# Substitutions in a nanobody designed against Rpo11

The target is Rpo11, a subunit of DNA-directed RNA polymerase from archaea of the DPANN group; the sequence used may cover only one domain. The site combines strands near its N-terminus with a neighbouring helical surface.

Target sequence: MEANILKTGDKNELKVEFSEKDEGFLNLIKTALWAQSETEMAGFKMDHPTAGKPIFTLKVKPGKDAKKVWNSALDSVSEQLDSFGKDVKKLK

Starting nanobody (VHH) sequence: QVQLVESGGGLVQAGDSLRLSCAASGRTSGIIEMAWFRQAPGKEREFVAAINVILELTYYADSVRGRFTISKDNAKNTVNLRMNSLKSEDTAIYYCAAGRRSEFLFGYYDDEWDYWGQGTQVTVSS

Modelled complex:
Amino acid sequence: MEANILKTGDKNELKVEFSEKDEGFLNLIKTALWAQSETEMAGFKMDHPTAGKPIFTLKVKPGKDAKKVWNSALDSVSEQLDSFGKDVKKLK
Amino acid sequence: QVQLVESGGGLVQAGDSLRLSCAASGRTSGIIEMAWFRQAPGKEREFVAAINVILELTYYADSVRGRFTISKDNAKNTVNLRMNSLKSEDTAIYYCAAGRRSEFLFGYYDDEWDYWGQGTQVTVSS
């Protein structure tokens, strides 16, 4: 899935357009972002229910870098999914 | 220790396509992101594309979006950059980078990456 980082006027804000509508995945990212104290706003919406791409908006505290908070959330989600894969291999 | 070796660079004409490869060897478990950066003469190194190999998420710089494609090949432990519609401004040394889970992941910050290749030259003549 491709993520397109949209330009914003401030380093404490990040908008990401995703190529696919995967609400389960996007909710994992949202949860990981809200687990961080820097997060002031995190959520996604569709411009059009059937034709639009989801746009995820992250806003963090002034003076903080939204890209770093985003990367930390991706690391958290990646660790969760990697840990699940290891447990499945143990069952086999 | 992880070693990254780029290949596939060369001299091509504007409009041509080229495929770069980055082979990772050594202790590659725990790497979750890989990226391509480039540096033209007299300019700072800039981000080109990245892939989170766990989530299979891809990111591109605006200057290459729609022309370049980053992908992984799990069977070969490689990350590829397919470059279509090349322009003279794409002329640069292309570097592969990799990052581990416990550190900052992909992105615009070239000082956040743990391992770097030595680079491969791409030259696009008009």

All structures and outcomes here are computed predictions, with no experimental check. Residues are numbered sequentially along each chain, not by an antibody scheme.

In the starting model, the backbone of binder E56 and T58 in CDR2 hydrogen-bonds to the target's first strand, while binder L57 rests against target M1, F18, F25 and L74. Framework R65 forms a salt bridge with target E2, and CDR3 meets target N71. Each design is made from the reference, meaning the best design so far, initially the starting sequence.

1. Y59->M/Y108->V: predicted binding deteriorates versus the reference. In CDR2, Y59 lies against target A3 and I5 and hydrogen-bonds to W70. Methionine, lacking the ring and hydroxyl, keeps only the I5 contact. CDR3 position 108 has no stable target contact with either residue, so the loss at 59 is the likelier cause, though it is not isolated. Neither substitution is kept.

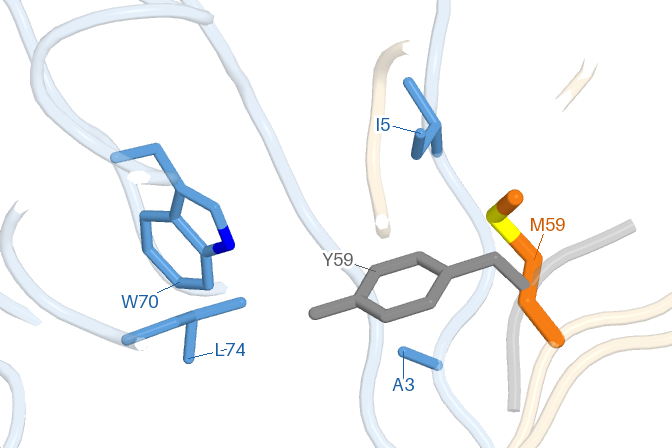
Y59->M with target A3, I5, W70 and L74, showing the old side chain in gray, the new one in orange and target residues in blue. The close-ups each come from a single predicted structure, whose polar contacts are dashed; a bond that most other predictions lack is treated as absent in the text.

2. Swap in F106->Y and the nanobody is predicted to bind more strongly. In CDR3, F106 leans on target N71, whereas the tyrosine has no persistent contact, and the backbone of binder F104 gains a hydrogen bond to N71. The benefit may therefore be indirect, arising from how the loop settles. This design becomes the reference.

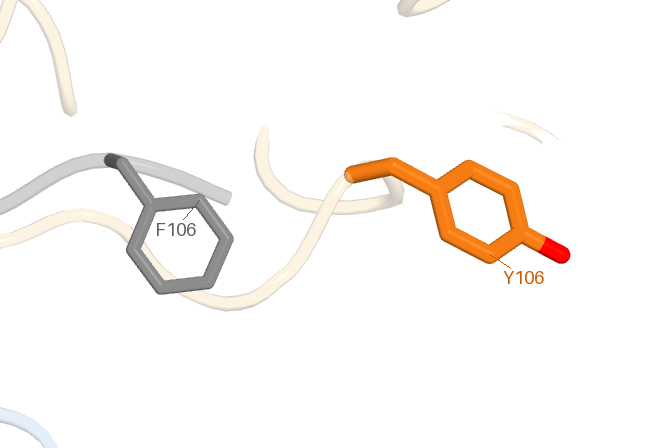
F106->Y, with the old binder overlaid on the new pose.

3. The set I54->L/Y108->F underperforms the reference by a wide margin in the prediction. I54 in CDR2 sits against target S78 and D82, while Y108 has no regular partner on the target. The variant cannot be placed reliably, and the contacts do not explain why such conservative changes cost so much. Both are discarded.

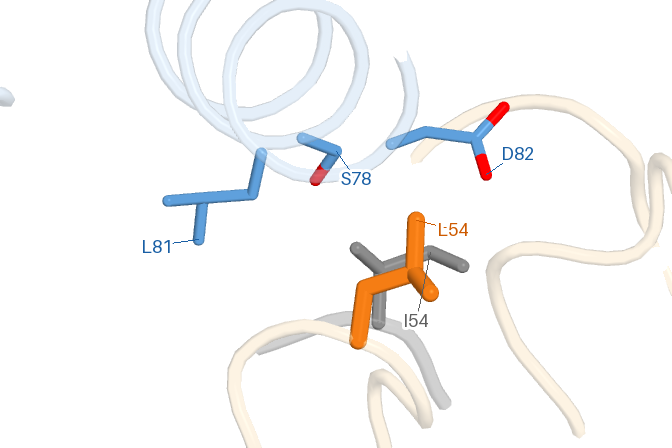
I54->L with target S78, L81 and D82.

4. E103->S/L105->G: predicted binding improves over the reference. CDR3 position 103 only grazes target N71 before and after, and L105, which presses on target K67, gives way to a glycine that just brushes I5 and K67. Neither site gains a firm contact. Removing the leucine's bulk may let the loop fit more closely, although the serine could also contribute. Both substitutions are carried forward.

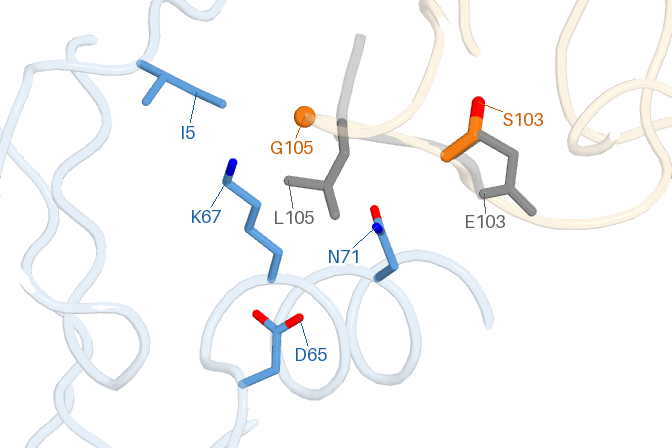
E103->S/L105->G with target I5, D65, K67 and N71.

5. Swap in L55->E/T58->I/G105->A and the result is a far weaker predicted binder. In the reference, CDR2 L55 nestles among target F25, V77, S78 and L81, binder T58 hydrogen-bonds to the backbone of target M1 and A3, and G105 makes only glancing contact. The variant has no dependable pose. A carboxylate on the largely nonpolar patch is a plausible cause, but the other changes may share the blame. The reference stands.

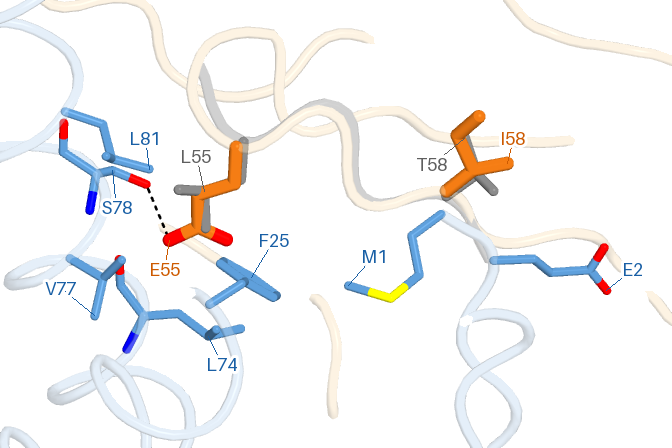
L55->E/T58->I with target M1, E2, F25, V77, S78 and L81.

6. The set I54->K/S102->R/Y106->S falls far below the reference in computed binding. In CDR3, S102 fits against target N71 and L74 and hydrogen-bonds to D75 through both backbone and side chain; arginine merely rests on D75. Binder Y106, which in the current reference hydrogen-bonds to target D65 and lies along K67 and K68, loses these contacts as serine. Binder K54 keeps target S78 but not D82. The pose shifts, adding some CDR2 packing but breaking the bond from binder N52 to target S78 and drawing binder F104 off target A3 and V16. Neither new positive charge forms a salt bridge, and the set is dropped.

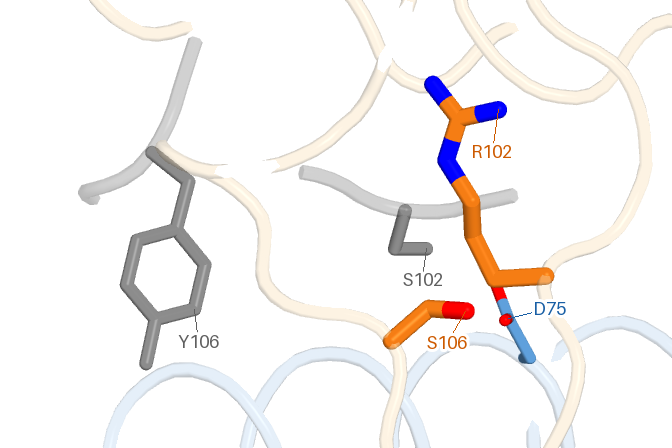
S102->R/Y106->S with target D75, the old binder overlaid on the new pose.

7. L57->Y/Y59->H: modelled binding deteriorates versus the reference. Binder L57 reaches target M1, A3, F18, F25 and L74, but tyrosine retains only F25. Position 59 now only skims target A3, with either side chain. This points to position 57, where a flat, larger ring probably fits the hydrophobic pocket less well than leucine. The reference is unchanged.

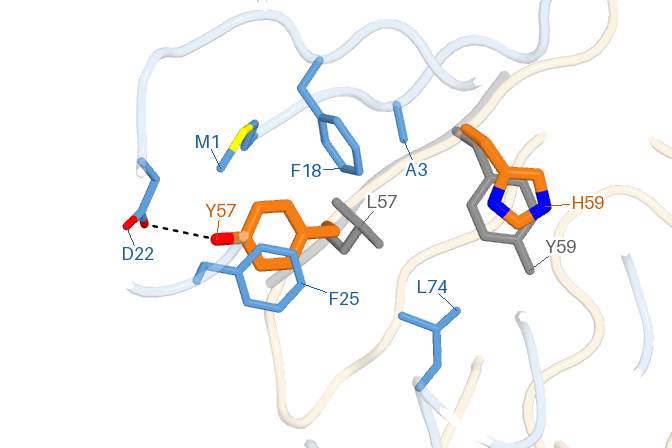
L57->Y/Y59->H with target M1, A3, F18, D22, F25 and L74.

8. Swap in L55->Y/L57->Q/F104->I and the nanobody is expected to bind far more weakly. In the reference, F104 of CDR3 spans target A3, I5, V16 and W70, adding a hydrophobic anchor to those of binder L55 and L57. With all of them altered, no credible complex emerges. Disrupted nonpolar packing is the likely reason, though it cannot be assigned to one position. None of the changes is retained.

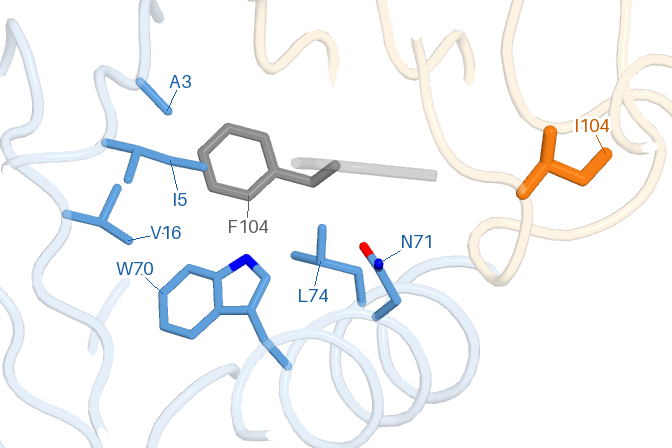
F104->I overlaid on the earlier design's pose, with target A3, I5, V16, W70, N71 and L74.

9. The set L57->N/F104->S greatly underperforms the reference in the prediction. Both original side chains cover nonpolar surface between the target's strands and helices, and the variant finds no well-defined position there. Small polar residues presumably cannot fill that space or repay the cost of shedding their water. The pair is rejected.

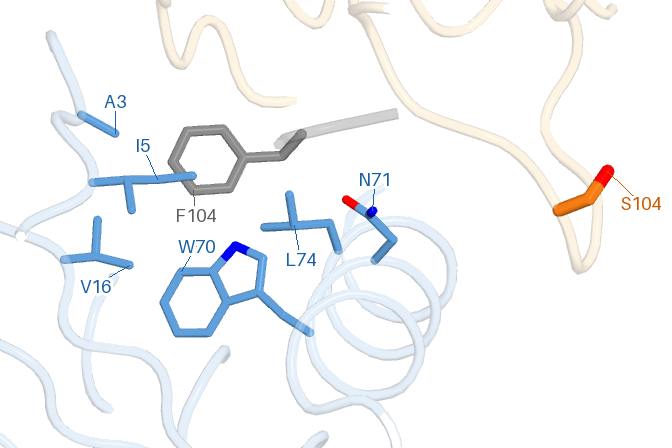
F104->S overlaid on the earlier design's pose, with target A3, I5, V16, W70, N71 and L74.

10. S29->R/I54->P: predicted binding holds about steady versus the reference. S29 in CDR1 only brushes target K86, and arginine makes no lasting contact. Proline at binder position 54 stays against target S78 but gives up D82, which suggests that contact is dispensable. Tolerance of proline also makes design 3 hard to blame simply on losing isoleucine. The reference is kept.

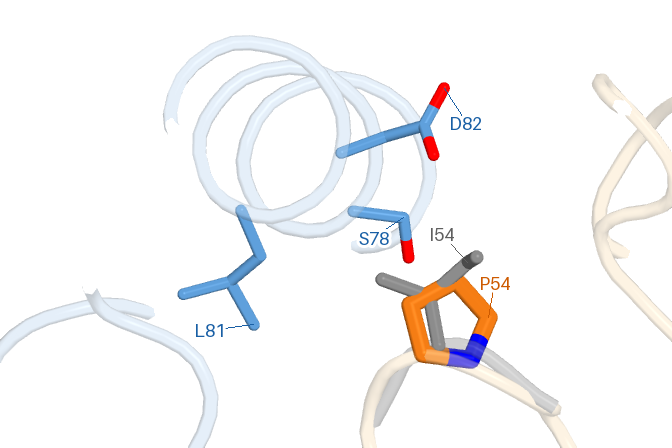
I54->P with target S78, L81 and D82.

11. Swap in Y106->W and the nanobody is predicted to bind much like the reference. Tryptophan exchanges the tyrosine's contacts with target D65, K67 and K68 for packing on I5. Binder Y59 gains packing on target A3, while binder S102 loses target L74 and binder F104 loses target A3 and V16. The new nonpolar contacts may offset these losses. Tyrosine stays.

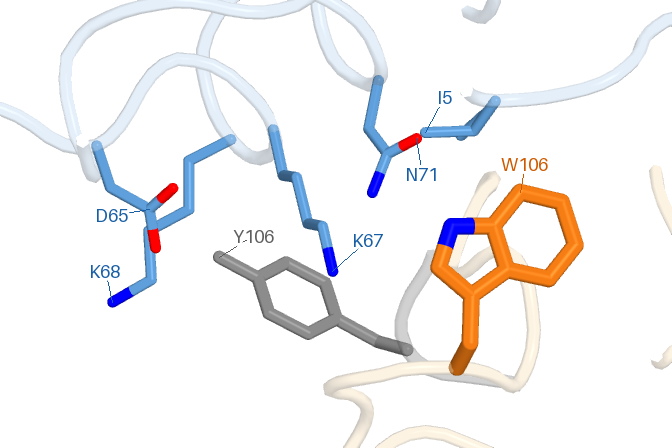
Y106->W with target I5, D65, K67, K68 and N71.

12. The substitution E56->G roughly matches the reference in computed binding. This CDR2 residue hydrogen-bonds to target M1 from backbone to backbone, and glycine preserves that bond. The glutamate side chain thus appears to add little, but the change brings no clear gain and is not adopted.

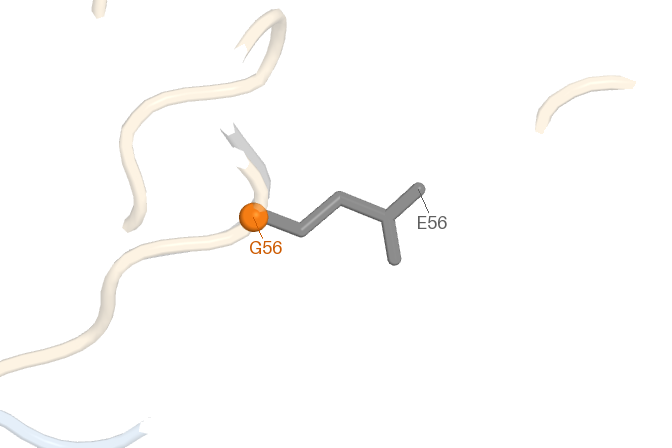
E56->G in close-up.

13. L57->R/S102->A: predicted binding deteriorates sharply versus the reference. No reliable pose results, so any explanation rests on the old contacts. Arginine would bring a charge into the pocket around target F18 and F25, and alanine lacks the hydroxyl that bonds to target D75. Either could be damaging, and neither is kept.

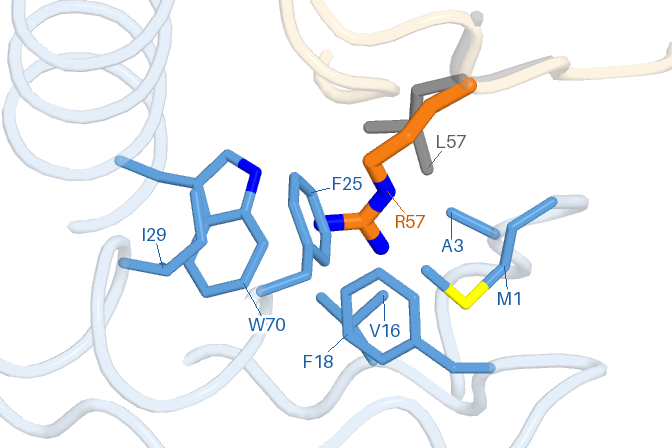
L57->R overlaid on the earlier design's pose, with target M1, A3, V16, F18, F25, I29 and W70.

14. Swap in I32->Y/L57->I/Y106->L and the result is a weaker predicted binder. In CDR1, I32 only grazes target D75 and S78, whereas tyrosine lies against both and E79. However, isoleucine at binder position 57 retains only target F25, and leucine at 106 touches target I5 and K67 without the bond to D65. The losses seem to outweigh the gain, and the reduced reach of leucine's own isomer suggests that shape matters at 57. The reference remains.

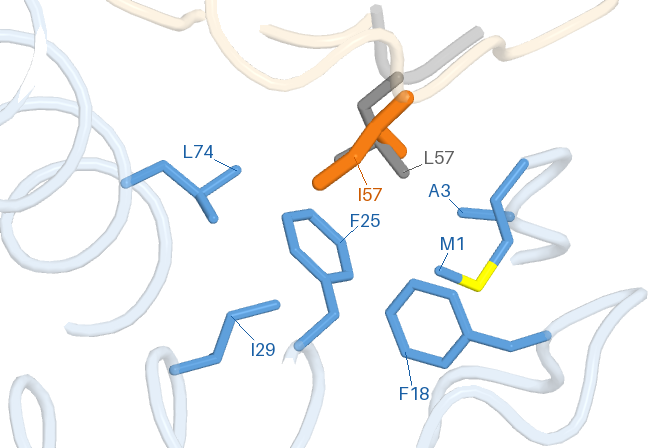
L57->I with target M1, A3, F18, F25, I29 and L74.

15. The set I32->R/S103->L/E112->K outperforms the reference in the prediction. Binder R32 forms a salt bridge with target D75 and rests on S78. In CDR3, position 103 still only skims target N71, and 112 has no stable contact before or after. Binder L55 gains target L74, and binder Y106 trades packing on target K68 for a hydrogen bond to its backbone. The salt bridge to this acidic helix face is the most direct explanation, though it is not tested alone. All three substitutions enter the reference.

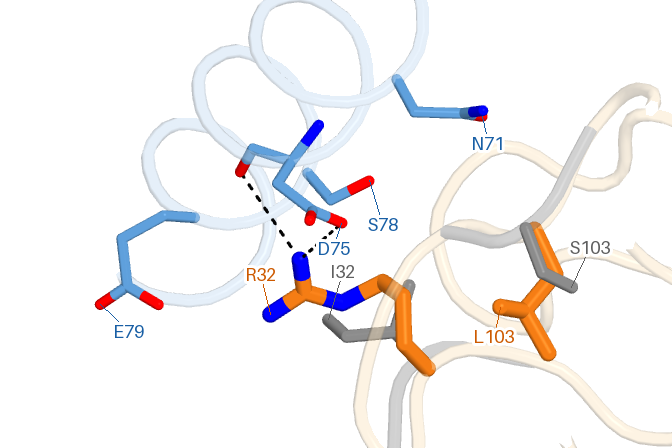
I32->R/S103->L with target N71, D75, S78 and E79.

16. L55->Y/L57->W: modelled binding deteriorates versus the reference. Binder Y55 keeps target F25 and L74, exchanges V77 for L28, and hydrogen-bonds to S78 and the L74 backbone. Binder W57 keeps target F25 but exchanges M1 and F18 for A3 and L74. Meanwhile binder R32 loses its salt bridge, E56 its bond to target M1, and Y106 its bond to target K68. The larger rings seem to find contacts at the expense of polar interactions elsewhere. Both leucines are retained.

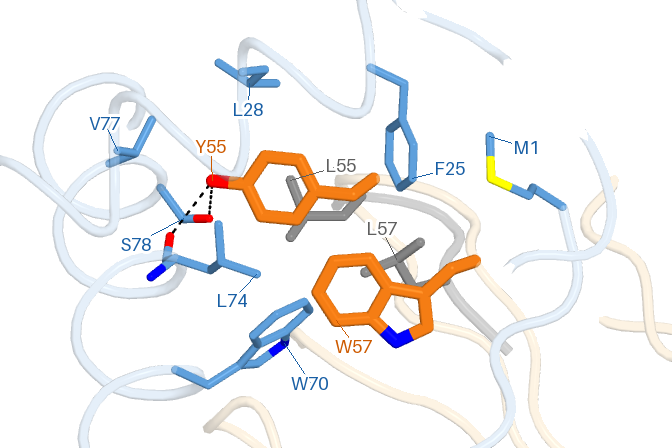
L55->Y/L57->W with target M1, F25, L28, W70, L74, V77 and S78.

17. Swap in G105->L and the nanobody is predicted to bind more weakly. The restored leucine packs against target I5 and K67, yet binder Y106 goes from hydrogen-bonding to the backbone of target K68 to simply lying against that residue. This single reversal favors glycine over leucine here and suggests that glycine contributed in design 4, perhaps by leaving room for its neighbour. Glycine stays.

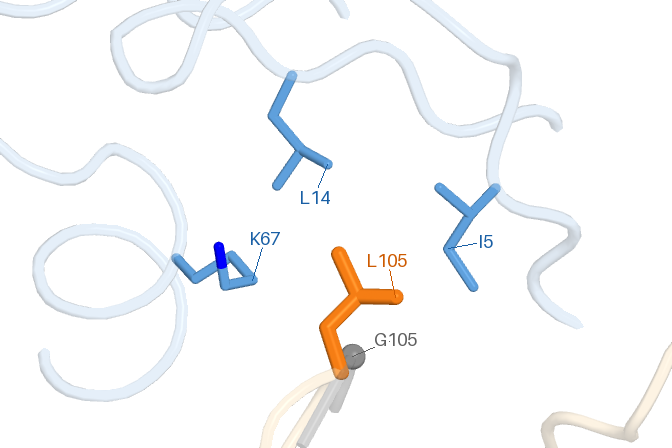
G105->L with target I5, L14 and K67.

The best design overall is design 15, which has a confidently modelled interface and is predicted to bind far better than the start. It differs from the starting nanobody by I32->R/E103->L/L105->G/F106->Y/E112->K.

Final sequence: QVQLVESGGGLVQAGDSLRLSCAASGRTSGIREMAWFRQAPGKEREFVAAINVILELTYYADSVRGRFTISKDNAKNTVNLRMNSLKSEDTAIYYCAAGRRSLFGYGYYDDKWDYWGQGTQVTVSS

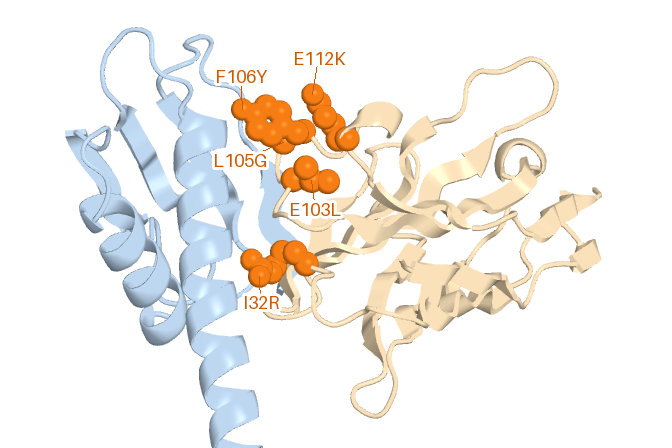
The whole final complex, with the target in pale blue, the binder in pale orange and side chains that differ from the start as orange spheres.

The predictions favor a hydrophobic centre made of binder L55 on target F25, L74 and V77, binder L57 on target M1, F18 and F25, and binder F104 on target A3, I5, V16 and W70. Every design that replaces any of these fares worse, although always with more than one change at once. Charged or polar residues at these positions, and large rings at 55 and 57, appear best avoided.

Around that centre, the models favor backbone pairing of binder positions 56 and 58 with the target's first strand, supported by binder R65 on target E2 and N4. Along the helix they favor binder N52 bonding to target S78, with a small hydroxyl side chain at 102 and probably arginine at 32 engaging target D75. In CDR3, glycine is preferred to leucine at 105, and tyrosine to phenylalanine at 106, with tryptophan about as good as tyrosine. Binder positions 29 and 56 appear more permissive, while 54 gives mixed results. Added bulk is disfavored where its new packing comes at the cost of the surrounding hydrogen bonds and salt bridge.